Side-chain substitutions in a minibinder against an Activator of Hsp90 ATPase homologue

The target is the Activator of Hsp90 ATPase homologue 1/2-like C-terminal domain-containing protein.

Target sequence: MSTTNNPFVAKAEMLIRKPVTEVFEAFVNPEITSMFWFTKSSGRLEEGKEVTWTWEMYNVSVPVNVKSVVPNKTILISWGNYKEETTVEWTFTEMKNNSTFVSIVNSGFKGDNEQLIAQIRDATEGFTLVLAGLKAYLEHTIQLNLVGDRFSQE

Starting binder: MSEKQREALENLKRIYKHDPDVSEILDDIEERGYMTEEDRELLYKYGSYFFIPTQYLIEALAQ

Predicted structure:
Amino acid sequence: MSTTNNPFVAKAEMLIRKPVTEVFEAFVNPEITSMFWFTKSSGRLEEGKEVTWTWEMYNVSVPVNVKSVVPNKTILISWGNYKEETTVEWTFTEMKNNSTFVSIVNSGFKGDNEQLIAQIRDATEGFTLVLAGLKAYLEHTIQLNLVGDRFSQE
Amino acid sequence: MSEKQREALENLKRIYKHDPDVSEILDDIEERGYMTEEDRELLYKYGSYFFIPTQYLIEALAQ
């Protein structure tokens, strides 16, 4: 039964004024994704494979398990907390005027309520910045550097 | 601390610069010169890992 609403998810959504094929490719192809999110990847997102994402400005590399890739529809990955993995699911919905509505849901957070609130708040902010950077890049060919600039105060 | 540990600490301090509670934990680690298990658990509990999974920096500091 899937009627139970799970409030402990992080969710970010955004309309991107580009065709679904282009928006989907932006998340699958690291040559595009690296313009607005991580800086390096070991490869494209392929169902059943593992890739390594790197944020070079923070010297962070993480393994990502690609659980499902349905072309132009959905992407599902898992990645780790040291105690438990969480999942991230993209849903791409084709809209009028060659636009795409992107929904990103991060699920599987664990902990007490204070920990859950912090994780959900932080993940919601992060994926919103990712979607905003994507929007600027695809629609206007502008790299806003939101990921690096969120924490790059000297 | 090792060079890798210092680098991880500096990156965590940059990420959490505007969070006074996490910053205090990181400052205590720097002053002490090592991370305790309590420090590690607190960083996991209150640390952020949205879009940049900071857990891997915490583990690098724990080395």
């Amino acid at each position: 039964m899937s009627t139970t609403n799970n409030p402990f998810v992080a969710k970010a959504e955004m309309l991107i004024r580009k065709p679904v094929t282009e928006v989907f490719e932006a998340f699958v192809n690291p040559e595009i994704t690296s313009m607005f999110w991580f800086t390096k990847s070991s490869g494209r997102l392929e169902e059943g494979k593992e890739v390594t994402w790197t944020w070079e400005m923070y010297n962070v590399s993480v393994p990502v398990n690609v659980k499902s890739v349905v072309p132009n529809k959905t992407i599902l990955i898992s990645w780790g907390n040291y105690k438990e993995e969480t999942t991230v699911e993209w849903t791409f919905t084709e809209m009028k005027n060659n636009s795409t509505f992107v929904s990103i849901v991060n699920s599987g957070f664990k902990g007490d309520n204070e920990q859950l609130i912090a994780q959900i708040r932080d993940a919601t902010e992060g994926f919103t910045l990712v979607l905003a950077g994507l929007k600027a890049y695809l629609e206007h060919t502008i790299q806003l550097n939101l990921v690096g600039d969120r924490f790059s105060q000297e | 601390m090792s060079e890798k540990q210092r680098e991880a600490l500096e990156n965590l301090k940059r990420i959490y610069k505007h969070d006074p509670d996490v910053s205090e934990i990181l400052d205590d680690i720097e002053e002490r010169g090592y991370m305790t298990e309590e420090d590690r658990e607190l960083l996991y509990k209150y640390g952020s890992y949205f879009f940049i999974p900071t857990q891997y920096l915490i583990e690098a500091l724990a080395q």

All structures and binding outcomes here are computed predictions, and none has been measured.

1. The starting binder is the first reference, the design against which a mutant is judged. This mutant carries I15V and Y46S. In helix 1, I15 packs against target Y58 and F151; in helix 3, Y46 touches target E114. Predicted binding is unchanged. V15 keeps both aromatic partners while S46 loses contact, suggesting that the Y46 ring adds little. Neither substitution is kept.

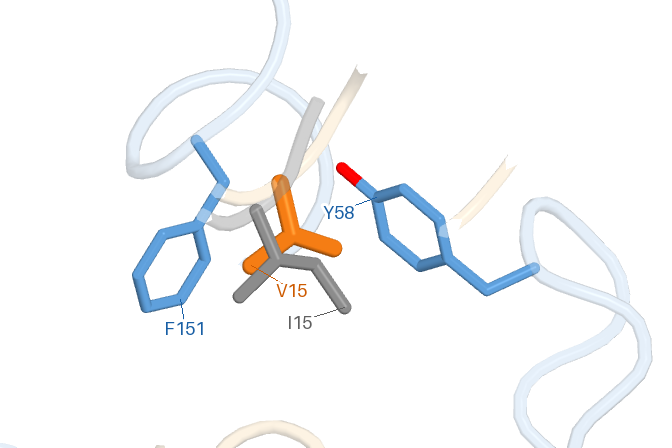
I15V beside target Y58 and F151, with the old side chain gray, the new one orange and target residues blue. Here and below, any dashes link polar atoms that lie close in one sampled model; the text goes by what most predictions agree on, which may be fewer bonds.

2. K45N is paired with Q55A. K45, in helix 3, forms a salt bridge with target D112 and touches Q115; Q55, in helix 4, rests against target N81. The modelled interface holds level, and the reference stays. N45 hydrogen-bonds to Q115, perhaps offsetting the lost salt bridge, and A55 still reaches N81.

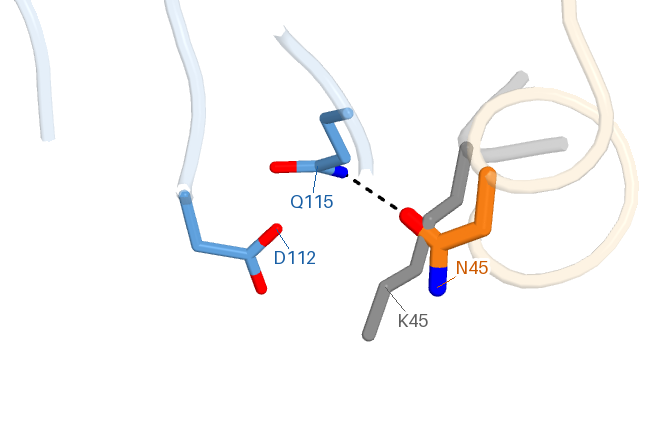
K45N with target D112 and Q115.

3. Y49W and F50Y alter loop residues that touch target Q119 and A123, respectively. The mutant is about as likely to bind, by the model, and is set aside. W49 meets target D122, R150 and F151, Y50 takes over Q119, and binder F51 leaves target L129 and R150. The rings seem to trade contacts without net gain.

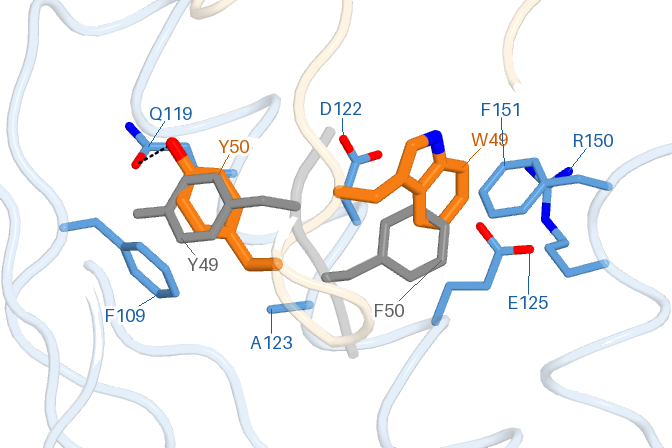
Y49W and F50Y near target Q119, D122, A123, R150 and F151.

4. I52L changes a helix 4 residue lying against target W55, Y58, V147 and F151. Predicted binding is much the same, so I52 stays. Leucine loses V147 but keeps the aromatic partners, as suits a hydrophobic side chain of equal size.

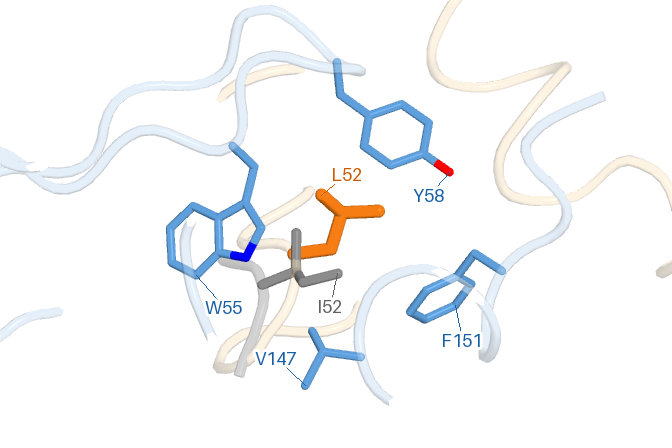
I52L among target W55, Y58, V147 and F151.

5. K17Y replaces a loop lysine that hydrogen-bonds to the backbone of target E154. The model registers no real change, and the reference stands. Y17 finds no lasting partner, so the lysine's bond appears dispensable.

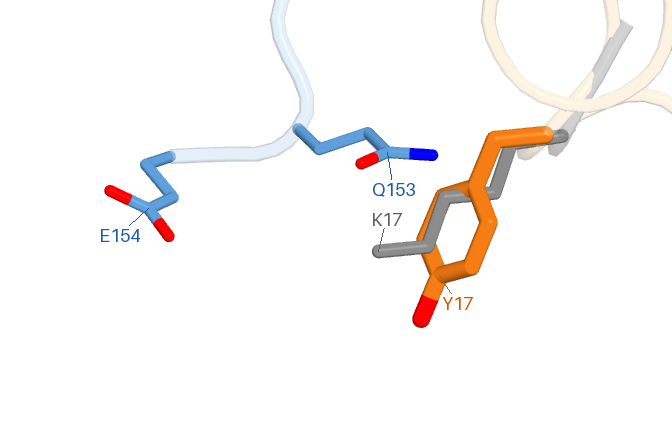
K17Y near target Q153 and E154.

6. I52R and L57Y both fall in helix 4, where I52 contacts target W55, Y58, V147 and F151, and L57 contacts target V60. Predicted binding is weaker, and the pair is dropped. The model cannot place this mutant reliably, so its contacts are unknown. Burying a charge on a hydrophobic patch is a plausible cost, although the bulkier Y57 could also be responsible.

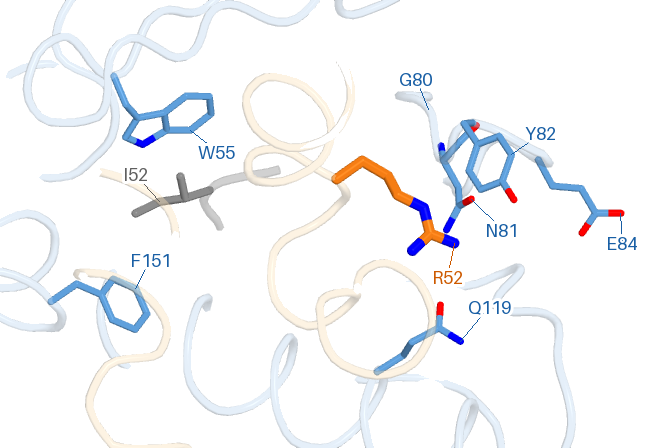
I52R, laid onto the reference pose, with target W55, Y82, E84 and F151.

7. E41M accompanies Y49W. E41, in helix 3, has no stable target contact, while Y49 touches target Q119. The modelled interface neither improves nor deteriorates, and neither substitution is retained. M41 remains uninvolved, and W49 reaches Q119 and D122. Again, a larger ring at 49 brings no evident benefit.

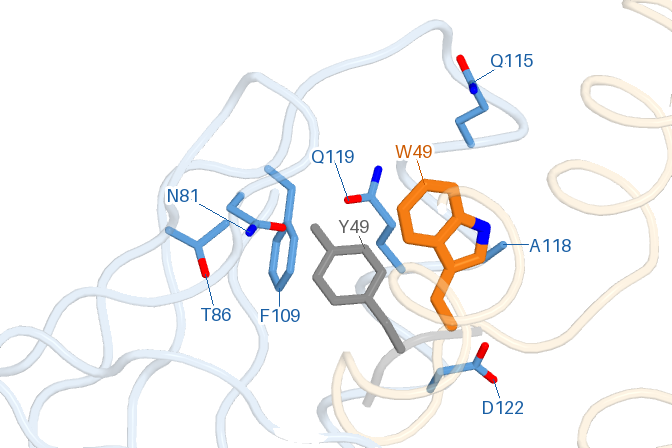
Y49W near target Q119 and D122.

8. N11T and P53V are made together. N11, in helix 1, packs on target Y58 and hydrogen-bonds to its backbone; P53, in helix 4, sits against target W55, V62 and W79. Predicted binding is far stronger, and this mutant becomes the reference. T11 keeps the packing without the hydrogen bond, and V53 lies against target W55, Y58 and V60. Binder I52 gains target V62, and binder F50 gains W55 and V147. Replacing the rigid proline may let the hydrophobic side chains settle better, but the two substitutions' effects cannot be separated.

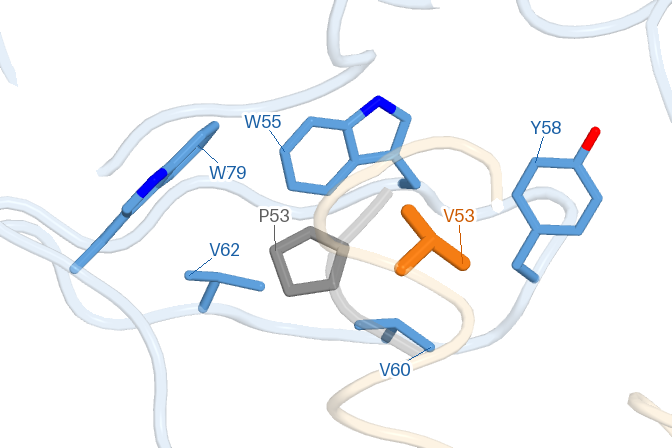
P53V among target W55, Y58, V60, V62 and W79.

9. F51Q replaces a helix 4 ring that now only grazes target D122. Predicted binding holds steady, and the reference keeps F51. The Q51 backbone hydrogen-bonds to D122 and binder Q55 bonds to target N81, but packing by binder I15, K17 and Y44 is lost. These shifts may cancel.

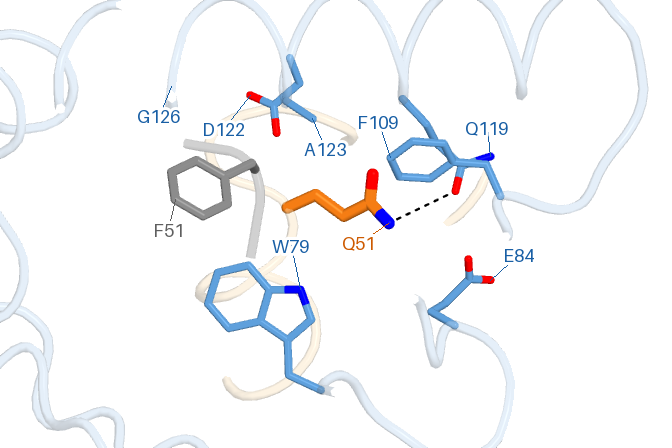
F51Q near target F109, Q119, D122 and A123.

10. This mutant combines E10G and Y49G. E10, in helix 1, has no settled partner; the backbone of loop residue Y49 hydrogen-bonds to target D122. The modelled interface improves, giving a new reference. G10 stays out of contact, and G49 preserves the D122 bond, which needs no side chain. Binder Y44 and K45 gain backbone hydrogen bonds to target R121, and binder Y16 gains target F151. A smaller, more flexible loop may allow a closer approach, though E10G could contribute.

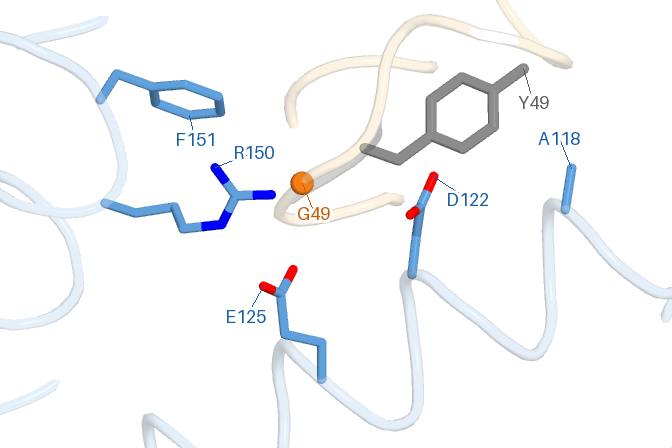
Y49G near target D122, E125 and R150.

11. Y16L changes the helix 1 tyrosine that packs against target F151. By the model, the mutant is far less likely to bind, and it is discarded. L16 makes no lasting contact, and the bonds from binder Y44 and K45 to target R121, and from binder S48 to target R150, disappear. The aromatic pairing probably helps hold the wider interface in position.

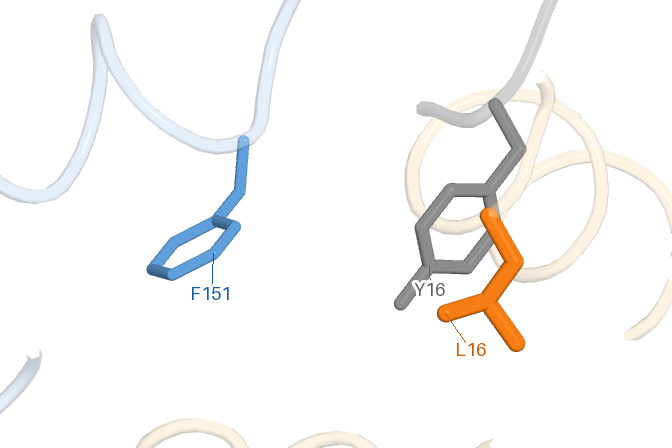
Y16L with target F151.

12. F51Q is now made alongside G10 and G49, where F51 packs against target F109, Q119 and D122. The substitution is predicted to boost binding and enters the reference. Q51 gives up F109 but contacts Q119, D122 and A123. An amide plausibly suits these largely polar neighbours better than a ring does. Since the same substitution was neutral in mutant 9, its value seems to depend on the surrounding pose.

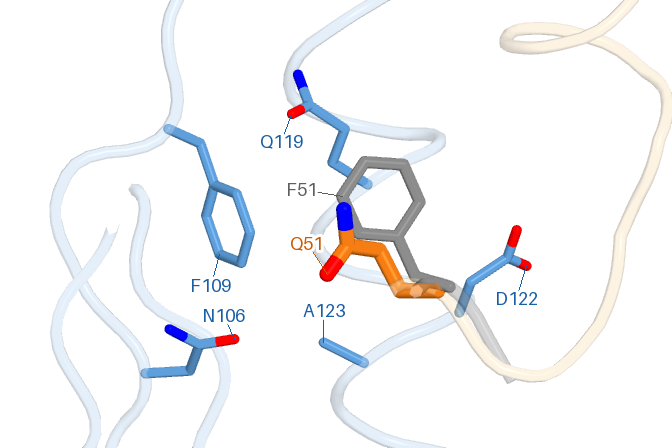
F51Q with target F109, Q119, D122 and A123.

13. T11I is combined with I52V. T11 touches target Y58, and I52 now packs against target W55, V62 and W79. The modelled interface deteriorates sharply, so the reference stands. I11 keeps Y58, but V52 no longer reaches W55. Valine may be too short to fill the site, although an effect of T11I cannot be excluded.

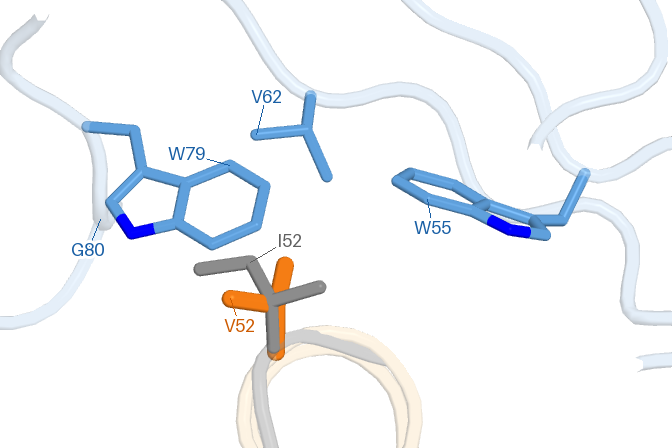
I52V among target W55, V62 and W79.

14. D21Q removes a charge in helix 2, at a position with no steady target contact. Predicted binding is essentially unaltered, and D21 is retained. Q21 also stays clear of the target, which likely explains the indifference.

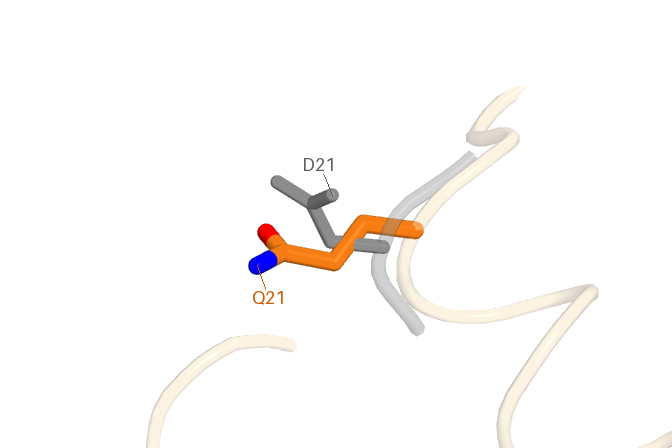
D21Q, with no target residue close enough to be drawn.

15. Y44M and I52M replace a helix 3 ring that rests on target Y82 and the isoleucine that meets target W55, V62 and W79. Together they are predicted to diminish binding greatly, and both are rejected. M44 merely brushes target A118, M52 shifts to W79 and G80, and binder Q51 leaves Q119, D122 and A123 for target W37 and W79. Flexible methionines may anchor less well than a ring and a branched side chain, but either substitution could dominate.

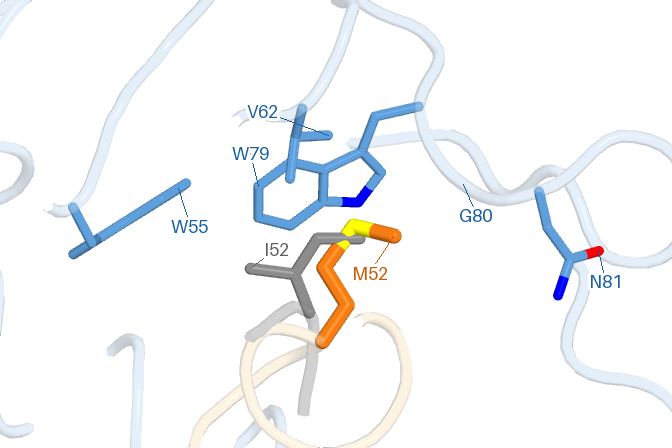
I52M with target W55, V62, W79 and G80.

16. E59R reverses the charge of a helix 4 residue that touches target N81. Predicted binding is much weaker, and E59 stays. R59 still touches N81, yet binder Y44 and Q55 lose target Y82, and binder Y56 loses N81. The longer, positive side chain may unsettle this loop's contacts, though they do not reveal whether size or charge matters.

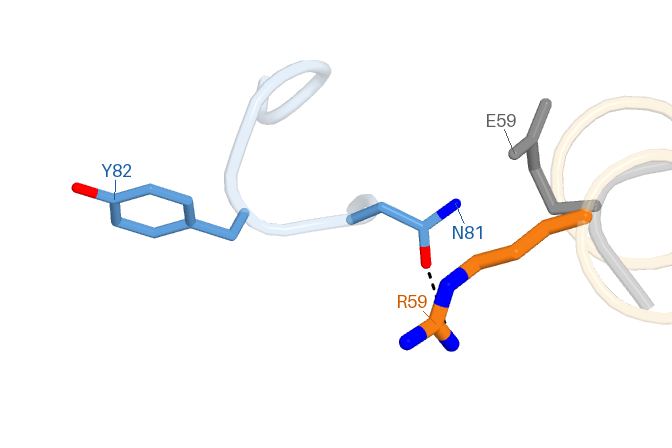
E59R with target N81 and Y82.

The best design is mutant 12, carrying E10G, N11T, Y49G, F51Q and P53V. Its modelled interface is confident, and its predicted binding is far stronger than the starting binder's.

Final binder: MSEKQREALGTLKRIYKHDPDVSEILDDIEERGYMTEEDRELLYKYGSGFQIVTQYLIEALAQ

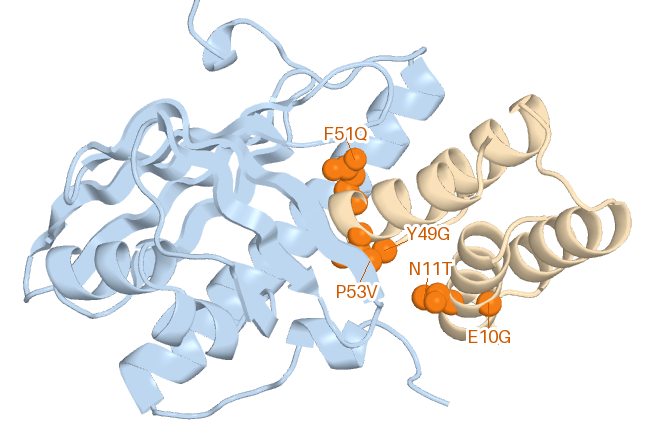
The final complex, with the target pale blue, the binder pale orange and side chains that differ from the start as orange spheres.

The predictions favor a binder that covers target W55, Y58, V62 and W79 with branched hydrophobic side chains, isoleucine at 52 and valine at 53, with threonine at 11 beside Y58. They favor an aromatic ring at 16 against target F151, and probably one at 44 against Y82. Binder F50 and Y56, though not tested alone, extend the packing toward target L129 and V147, and V60 and P63, respectively. Near target Q119 and D122, the preference is for glycine at 49, bonding through its backbone, and glutamine at 51.

The substitutions most clearly to avoid are leucine at 16 and arginine at 59, where glutamate is preferred. Arginine, valine and methionine at 52 are also suspect, although each was tested only alongside a second substitution.